The target is a bacterial anti-sigma factor antagonist.

Target sequence: MVQGFSASTTHLDNGIVAVHLHGYLDAYTAPQLDEMLGSLVEQGVTRVIMDCAELEYISSAGLGVFMAHLEPLRSAGGDLKICSLNERIATIMDMLGFQHIFHITEHPDQAYAAFMQHPDRQ

Starting nanobody, numbered sequentially along the chain: QVQLQESGGGLVQSGGSLRLSCAASRNDDDILFWGWYRQAPGNQRELVASIFGTELIFYVDSVKGRFTISRDIAENTVYLQMNSLNPEDTAVYYCKGVTWEGYEADAYWGKGTQVTVSS

Computed backbone of the complex, before any changes:
Amino acid sequence: MVQGFSASTTHLDNGIVAVHLHGYLDAYTAPQLDEMLGSLVEQGVTRVIMDCAELEYISSAGLGVFMAHLEPLRSAGGDLKICSLNERIATIMDMLGFQHIFHITEHPDQAYAAFMQHPDRQ
Amino acid sequence: QVQLQESGGGLVQSGGSLRLSCAASRNDDDILFWGWYRQAPGNQRELVASIFGTELIFYVDSVKGRFTISRDIAENTVYLQMNSLNPEDTAVYYCKGVTWEGYEADAYWGKGTQVTVSS
Repeated sequence: MVQGFSASTTHLDNGIVAVHLHGYLDAYTAPQLDEMLGSLVEQGVTRVIMDCAELEYISSAGLGVFMAHLEPLRSAGGDLKICSLNERIATIMDMLGFQHIFHITEHPDQAYAAFMQHPDRQ
Repeated sequence: QVQLQESGGGLVQSGGSLRLSCAASRNDDDILFWGWYRQAPGNQRELVASIFGTELIFYVDSVKGRFTISRDIAENTVYLQMNSLNPEDTAVYYCKGVTWEGYEADAYWGKGTQVTVSS
């Protein structure tokens, strides 16, 4: 079903996890993402890249999941970075001022590099 | 179609307080995002604080602990309580609202209200 939603993870070096979003993120599918992010936090993950390259559409409920997890990750010393937005979603992000709230990049390599400029203190 | 009106700006001494209000038109569109922005002369307009839904709140670092955003759903109004003001807070403050239907969003701006903080 091509109009559904799925998310998968890639564990990168330095404790960074990329979450690859596919399809439609709305009120019916947002709980799946919320549960996945909560599970990553329980595993001690603090550095997340939301890879939106295959994300086609997002509703207010989907954006609410991004917002709900941002401050917990930052408070734990990490971040939630967003990359590879399509034009439609990028326009919505701009309307919400999300470029002032989230770190948004065009490609996942830029988001990874940004984590390396501000590593966690030990 | 949505019209936003700010009020509550003015002149205040450093260390003082102001409360800004932004009311939306009676059409009561589904505004799910409210943001306060400010623009000092010669600068770009910048986000100050926002609220998404009823409880997802963001503040820029320069105002955390001093400013509080809140909303009154029944009056379709958002507030910005500004305490411990300093001259660097001097700007025109703008309210932004974003309405949402399905996957479509539309943004609306108020006309702004001047805040001037004297030393």

Every structure and binding effect we discuss is predicted by computation, and none is measured at the bench.

## Mutant 1: G102->L

We begin in the nanobody's CDR3 with G102->L, and predicted affinity stays about the same. The glycine only grazes target S59, and the leucine finds no steady partner, so the added hydrophobic bulk appears to go unused. The starting design remains our best so far, which we call the incumbent.

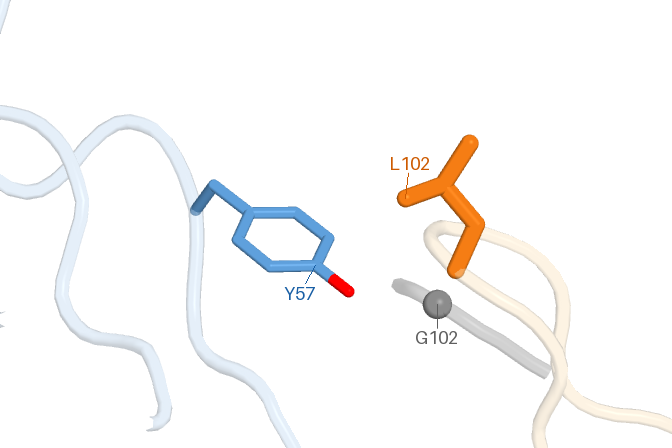
G102->L near target Y57, with the old side chain in gray, the new one in orange and target residues in blue. These views use one predicted model apiece and draw its polar contacts as dashes; a bond that most other predictions lack is treated as absent in the text.

## Mutant 2: F33->I and A105->R

Next we pair F33->I in CDR1 with A105->R in CDR3, and predicted affinity is far lower. In the incumbent, F33 rests against target L96, while A105 brushes target I92 and M95. The mutant cannot be placed on the target with confidence, so we have no new contacts to read and cannot divide the blame.

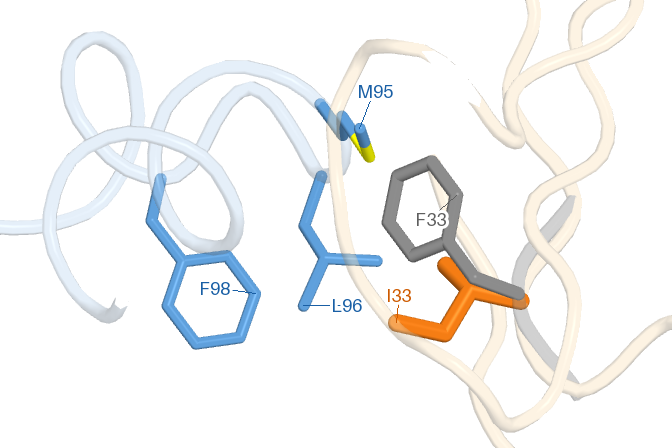
F33->I, with the mutant laid onto the incumbent's pose, beside target M95, L96 and F98.

## Mutant 3: L56->Y and W100->E

Together, L56->Y in CDR2 and W100->E in CDR3 are predicted to stabilize the complex greatly. The tyrosine keeps the leucine's contacts with target M67 and A68 but leaves G64. The tryptophan lies against target S59, S60, L63 and L96, whereas the glutamate keeps just the serines and hydrogen-bonds to both the backbone and side chain of S60. A carboxylate is a natural partner for a backbone amide and a hydroxyl.

Elsewhere, binder L32 gains target S60 and L96, and binder F52 gains target M67, while binder L47 and Y103 lose some packing. We cannot credit either substitution alone, and both enter the new incumbent.

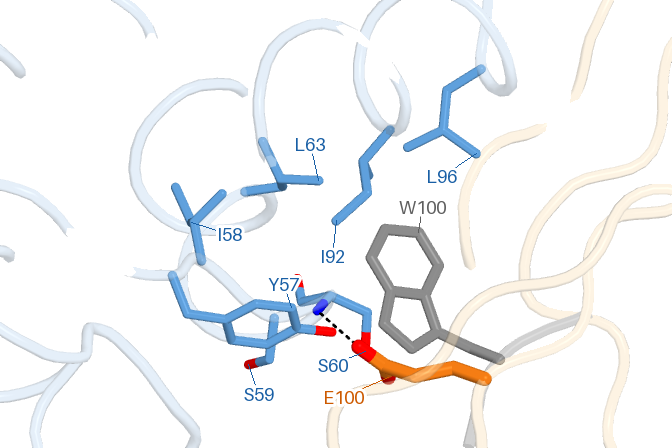
W100->E among target Y57, I58, S59, S60, L63, I92 and L96.

## Mutant 4: E100->D and G102->P

With E100->D and G102->P, both in CDR3, predicted affinity decreases. The aspartate loses the hydrogen bonds to target S60, and position 102 trades a faint contact with target Y57 for one with I92. Binder Y103 also lets go of target Y24 and D26, and binder F58 of target H100. Aspartate may be too short to reach, though proline could also reshape the loop. We keep neither.

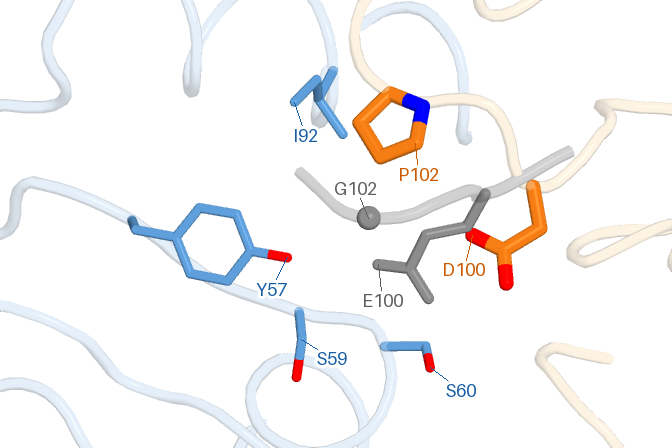
E100->D and G102->P with target Y57, S59, S60 and I92.

## Mutant 5: V98->T and A105->G

The CDR3 pair V98->T and A105->G is predicted to destabilize the complex severely. Threonine still meets target M95 and L96, as valine does, and glycine keeps only a light touch on M95. But the whole pose shifts, with binder F52 leaving target L96 and F98 and meeting G64. A hydroxyl against a hydrophobic surface, a looser loop, or both could be responsible. The incumbent stands.

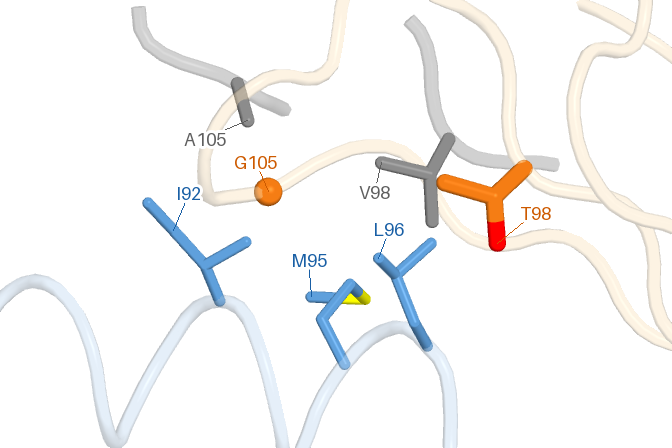
V98->T and A105->G beside target I92, M95 and L96.

## Mutant 6: F33->L

On its own, F33->L in CDR1 gives lower predicted affinity. Leucine keeps target L96 and even adds F98, so the local contacts do not explain the result. Farther away, binder F58 loses target H100, and binder Y103 loses its hydrogen bond to target D26. Perhaps the aromatic ring helps position its neighbours. We retain F33.

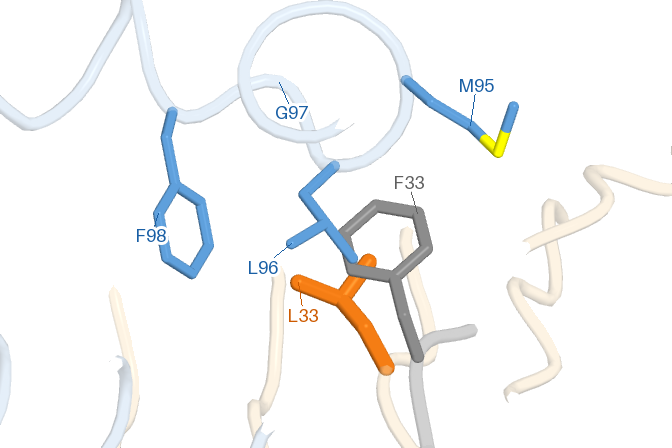
F33->L facing target M95, L96, G97 and F98.

## Mutant 7: D106->N

Removing a CDR3 charge with D106->N leaves predicted affinity essentially unchanged, and the incumbent stays. Either side chain merely skims target M95. The hydrogen bond from binder Y103 to target D26 disappears here too, which suggests that it contributes little.

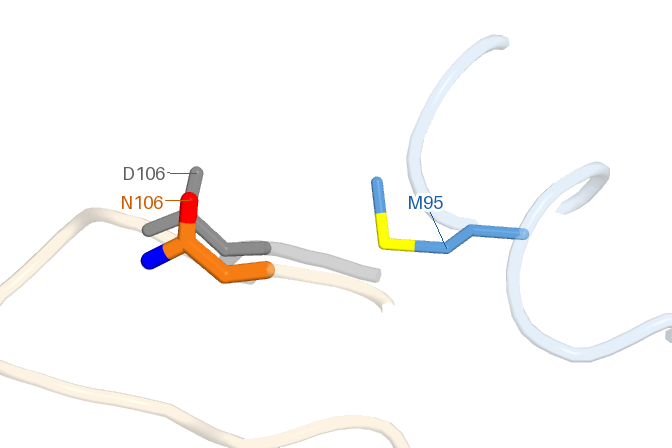
D106->N next to target M95.

## Mutant 8: L32->V and Y103->R

Now we combine L32->V in CDR1 with Y103->R in CDR3, and predicted affinity increases. The smaller valine keeps target S60 and gives up L96. Arginine preserves the tyrosine's packing against target Y24 and Y57, along with the hydrogen bond from its own backbone to target R88, and it bonds to target Q3 in place of D26. Arginine often sits well against aromatic rings, but we cannot separate its effect from the valine's. This mutant becomes the incumbent.

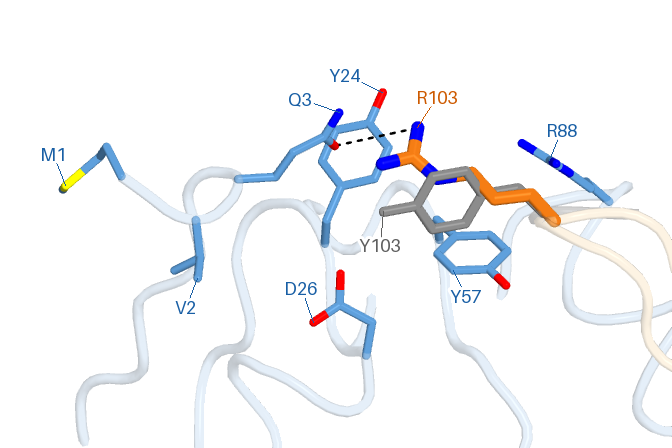
Y103->R with target Q3, Y24, D26, Y57 and R88.

## Mutant 9: F52->L and G102->S

For F52->L in CDR2 with G102->S in CDR3, predicted affinity is much lower. The phenylalanine spans target S60, L63, M67, L96 and F98, a largely hydrophobic patch, of which leucine reaches only L63. The serine has no lasting contact, and binder F58, K96 and E100 each lose some packing. The missing ring is a plausible cause, though replacing glycine may also constrain the loop. We discard both.

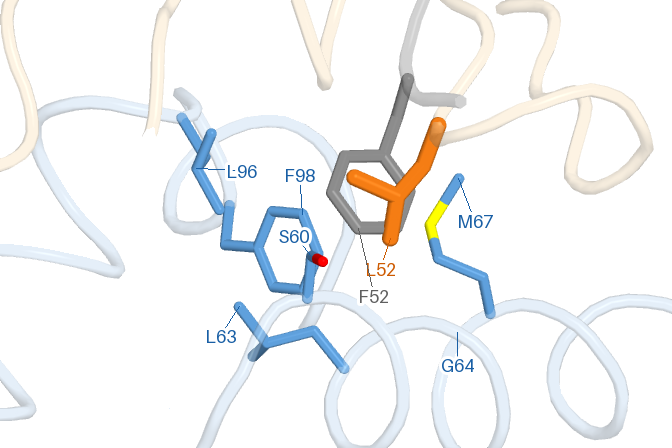
F52->L against target S60, L63, G64, M67, L96 and F98.

## Mutant 10: Y56->Q

The CDR2 substitution Y56->Q is predicted to destabilize the complex. Tyrosine covers M67 and A68 on a target helix, while glutamine holds only M67. A broad ring probably suits this nonpolar surface better than a flexible amide does, and Y56 stays.

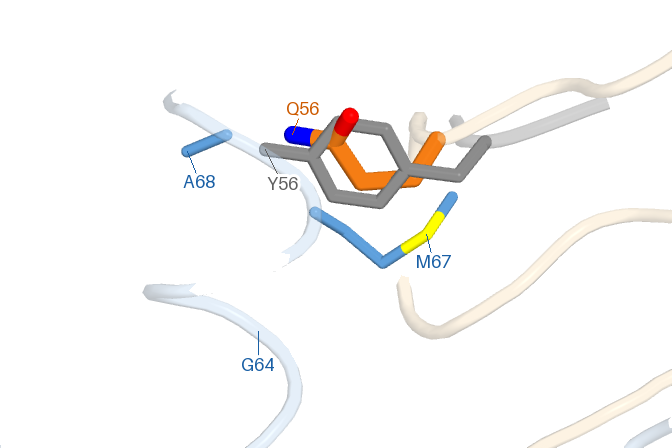
Y56->Q alongside target G64, M67 and A68.

## Mutant 11: A105->W

Back in CDR3 we make A105->W, and predicted affinity is higher. Alanine hardly reaches target M95. Tryptophan lies against target Y57, S59, S60, I92, M95 and L96 and hydrogen-bonds to Y57, although binder A107 loses its contact with target M95.

Since this substitution comes alone, we can credit it. The indole seems to fill vacant space between a target loop and helix, offering a large face to the hydrophobic residues and an NH for hydrogen bonding. W105 joins the incumbent.

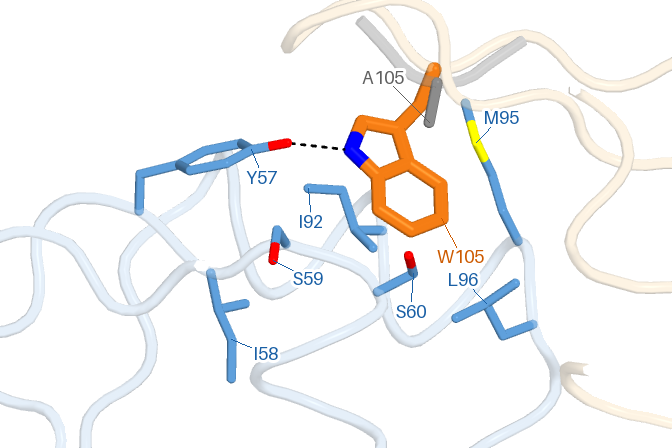
A105->W among target Y57, I58, S59, S60, I92, M95 and L96.

## Mutant 12: R103->L

With R103->L in CDR3, predicted affinity holds roughly level. In the current incumbent the arginine rests on target Y24 and Y57, without its earlier hydrogen bonds, and leucine keeps only Y57. Apparently neither the positive charge nor the contact with target Y24 is essential. We continue with R103.

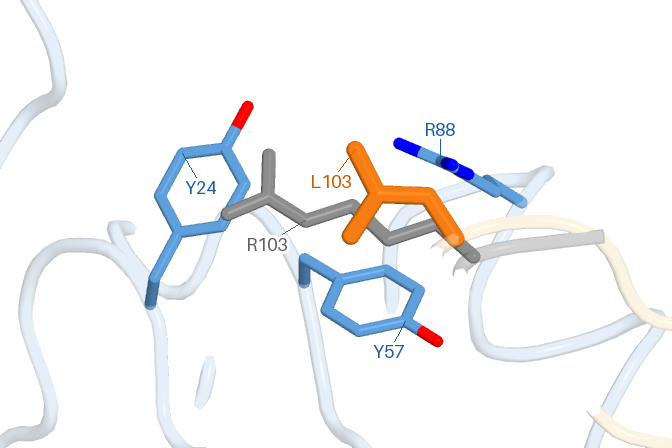
R103->L near target Y24, Y57 and R88.

## Mutant 13: F52->S

When we make F52->S alone in CDR2, predicted affinity decreases. Serine keeps target F98 but loses S60, L63, M67 and L96. A small polar side chain presumably leaves the hydrophobic patch poorly covered, and the incumbent keeps its phenylalanine.

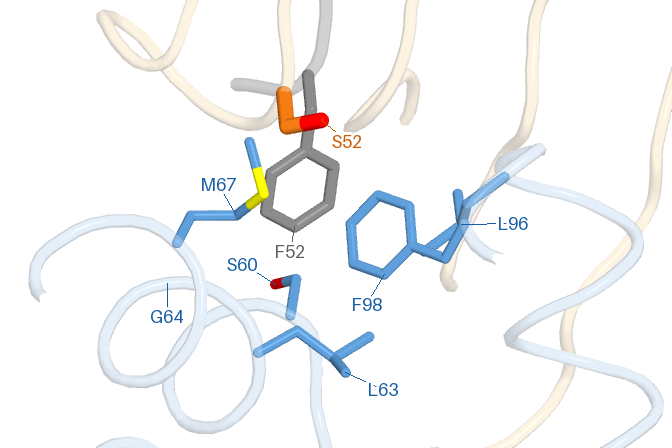
F52->S with target S60, L63, G64, M67, L96 and F98.

## Mutant 14: F33->Y and W105->R

Here F33->Y in CDR1 comes with W105->R in CDR3, and predicted affinity decreases sharply. The tyrosine still sits on target L96. The arginine retains target I92 and M95 and hydrogen-bonds to the I58 backbone, but loses Y57, S59, S60 and L96. Trading the indole for a charge beside hydrophobic residues is likely costly, though the new hydroxyl at binder position 33 may contribute. Neither goes forward.

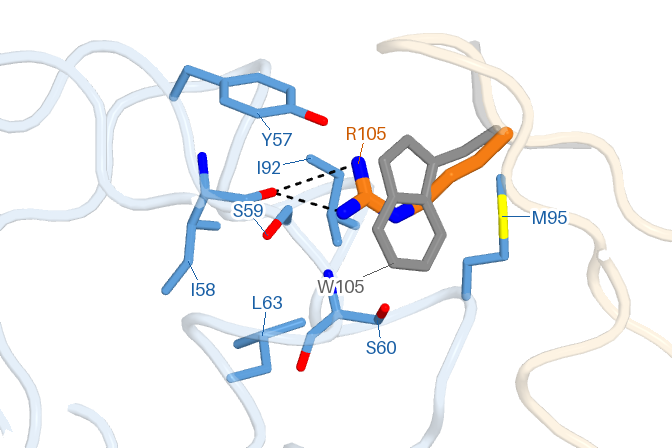
W105->R amid target Y57, I58, S59, S60, L63, I92 and M95.

## Mutant 15: F52->K

Placing a charge in CDR2 with F52->K is predicted to destabilize the complex greatly. Lysine contacts target S60, G64 and M67 but misses L63, L96 and F98. Binder F33 and L47 pick up hydrophobic contacts, while binder F58 loses target H100. The predicted penalty exceeds that of serine, plausibly because a charged group now lies near a nonpolar patch. The incumbent is unchanged.

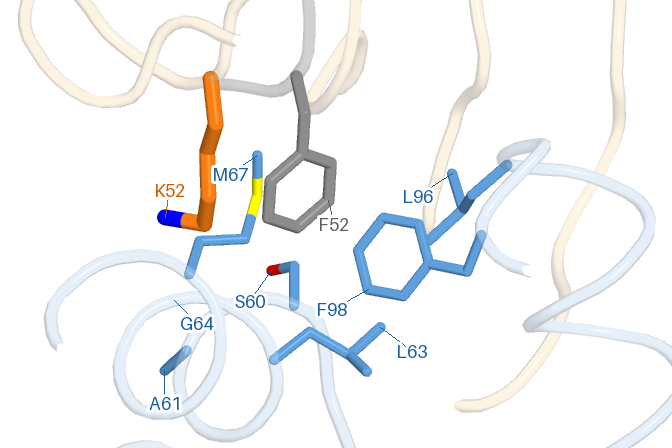
F52->K beside target S60, A61, L63, G64, M67, L96 and F98.

## What this target wants

The best design overall is mutant 11, which carries L32->V, L56->Y, W100->E, Y103->R and A105->W. Its predicted affinity is far higher than the starting nanobody's, and its interface is modelled with confidence.

Final sequence: QVQLQESGGGLVQSGGSLRLSCAASRNDDDIVFWGWYRQAPGNQRELVASIFGTEYIFYVDSVKGRFTISRDIAENTVYLQMNSLNPEDTAVYYCKGVTEEGREWDAYWGKGTQVTVSS

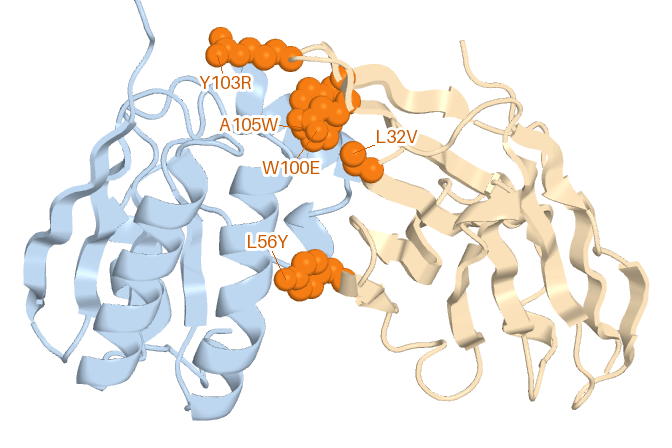
The whole final complex, with the target in pale blue, the binder in pale orange and side chains that differ from the start as orange spheres.

The predictions favor aromatic side chains over the target's hydrophobic helices. Single substitutions support phenylalanine at binder position 52, across target L63, M67, L96 and F98, and at position 33, on target L96. They also support tyrosine at 56, over target M67 and A68, and tryptophan at 105, reaching from target Y57 to I92, M95 and L96.

With less certainty, since the evidence comes from paired substitutions, they favor glutamate at binder position 100 to hydrogen-bond with target S60, and valine at 98 against target M95 and L96. Binder K96 bonds to the backbone of target M95, and binder L47 and F58 meet target H100, but these positions are untested. Binder positions 102, 103 and 106 each tolerate the one substitution tried there alone.

What the predictions disfavor is replacing the rings at binder positions 33, 52 and 56 with smaller or more polar side chains, and especially putting lysine at 52. The paired mutants also suggest avoiding arginine or glycine at 105, a polar group at 98 and a shorter acid at 100.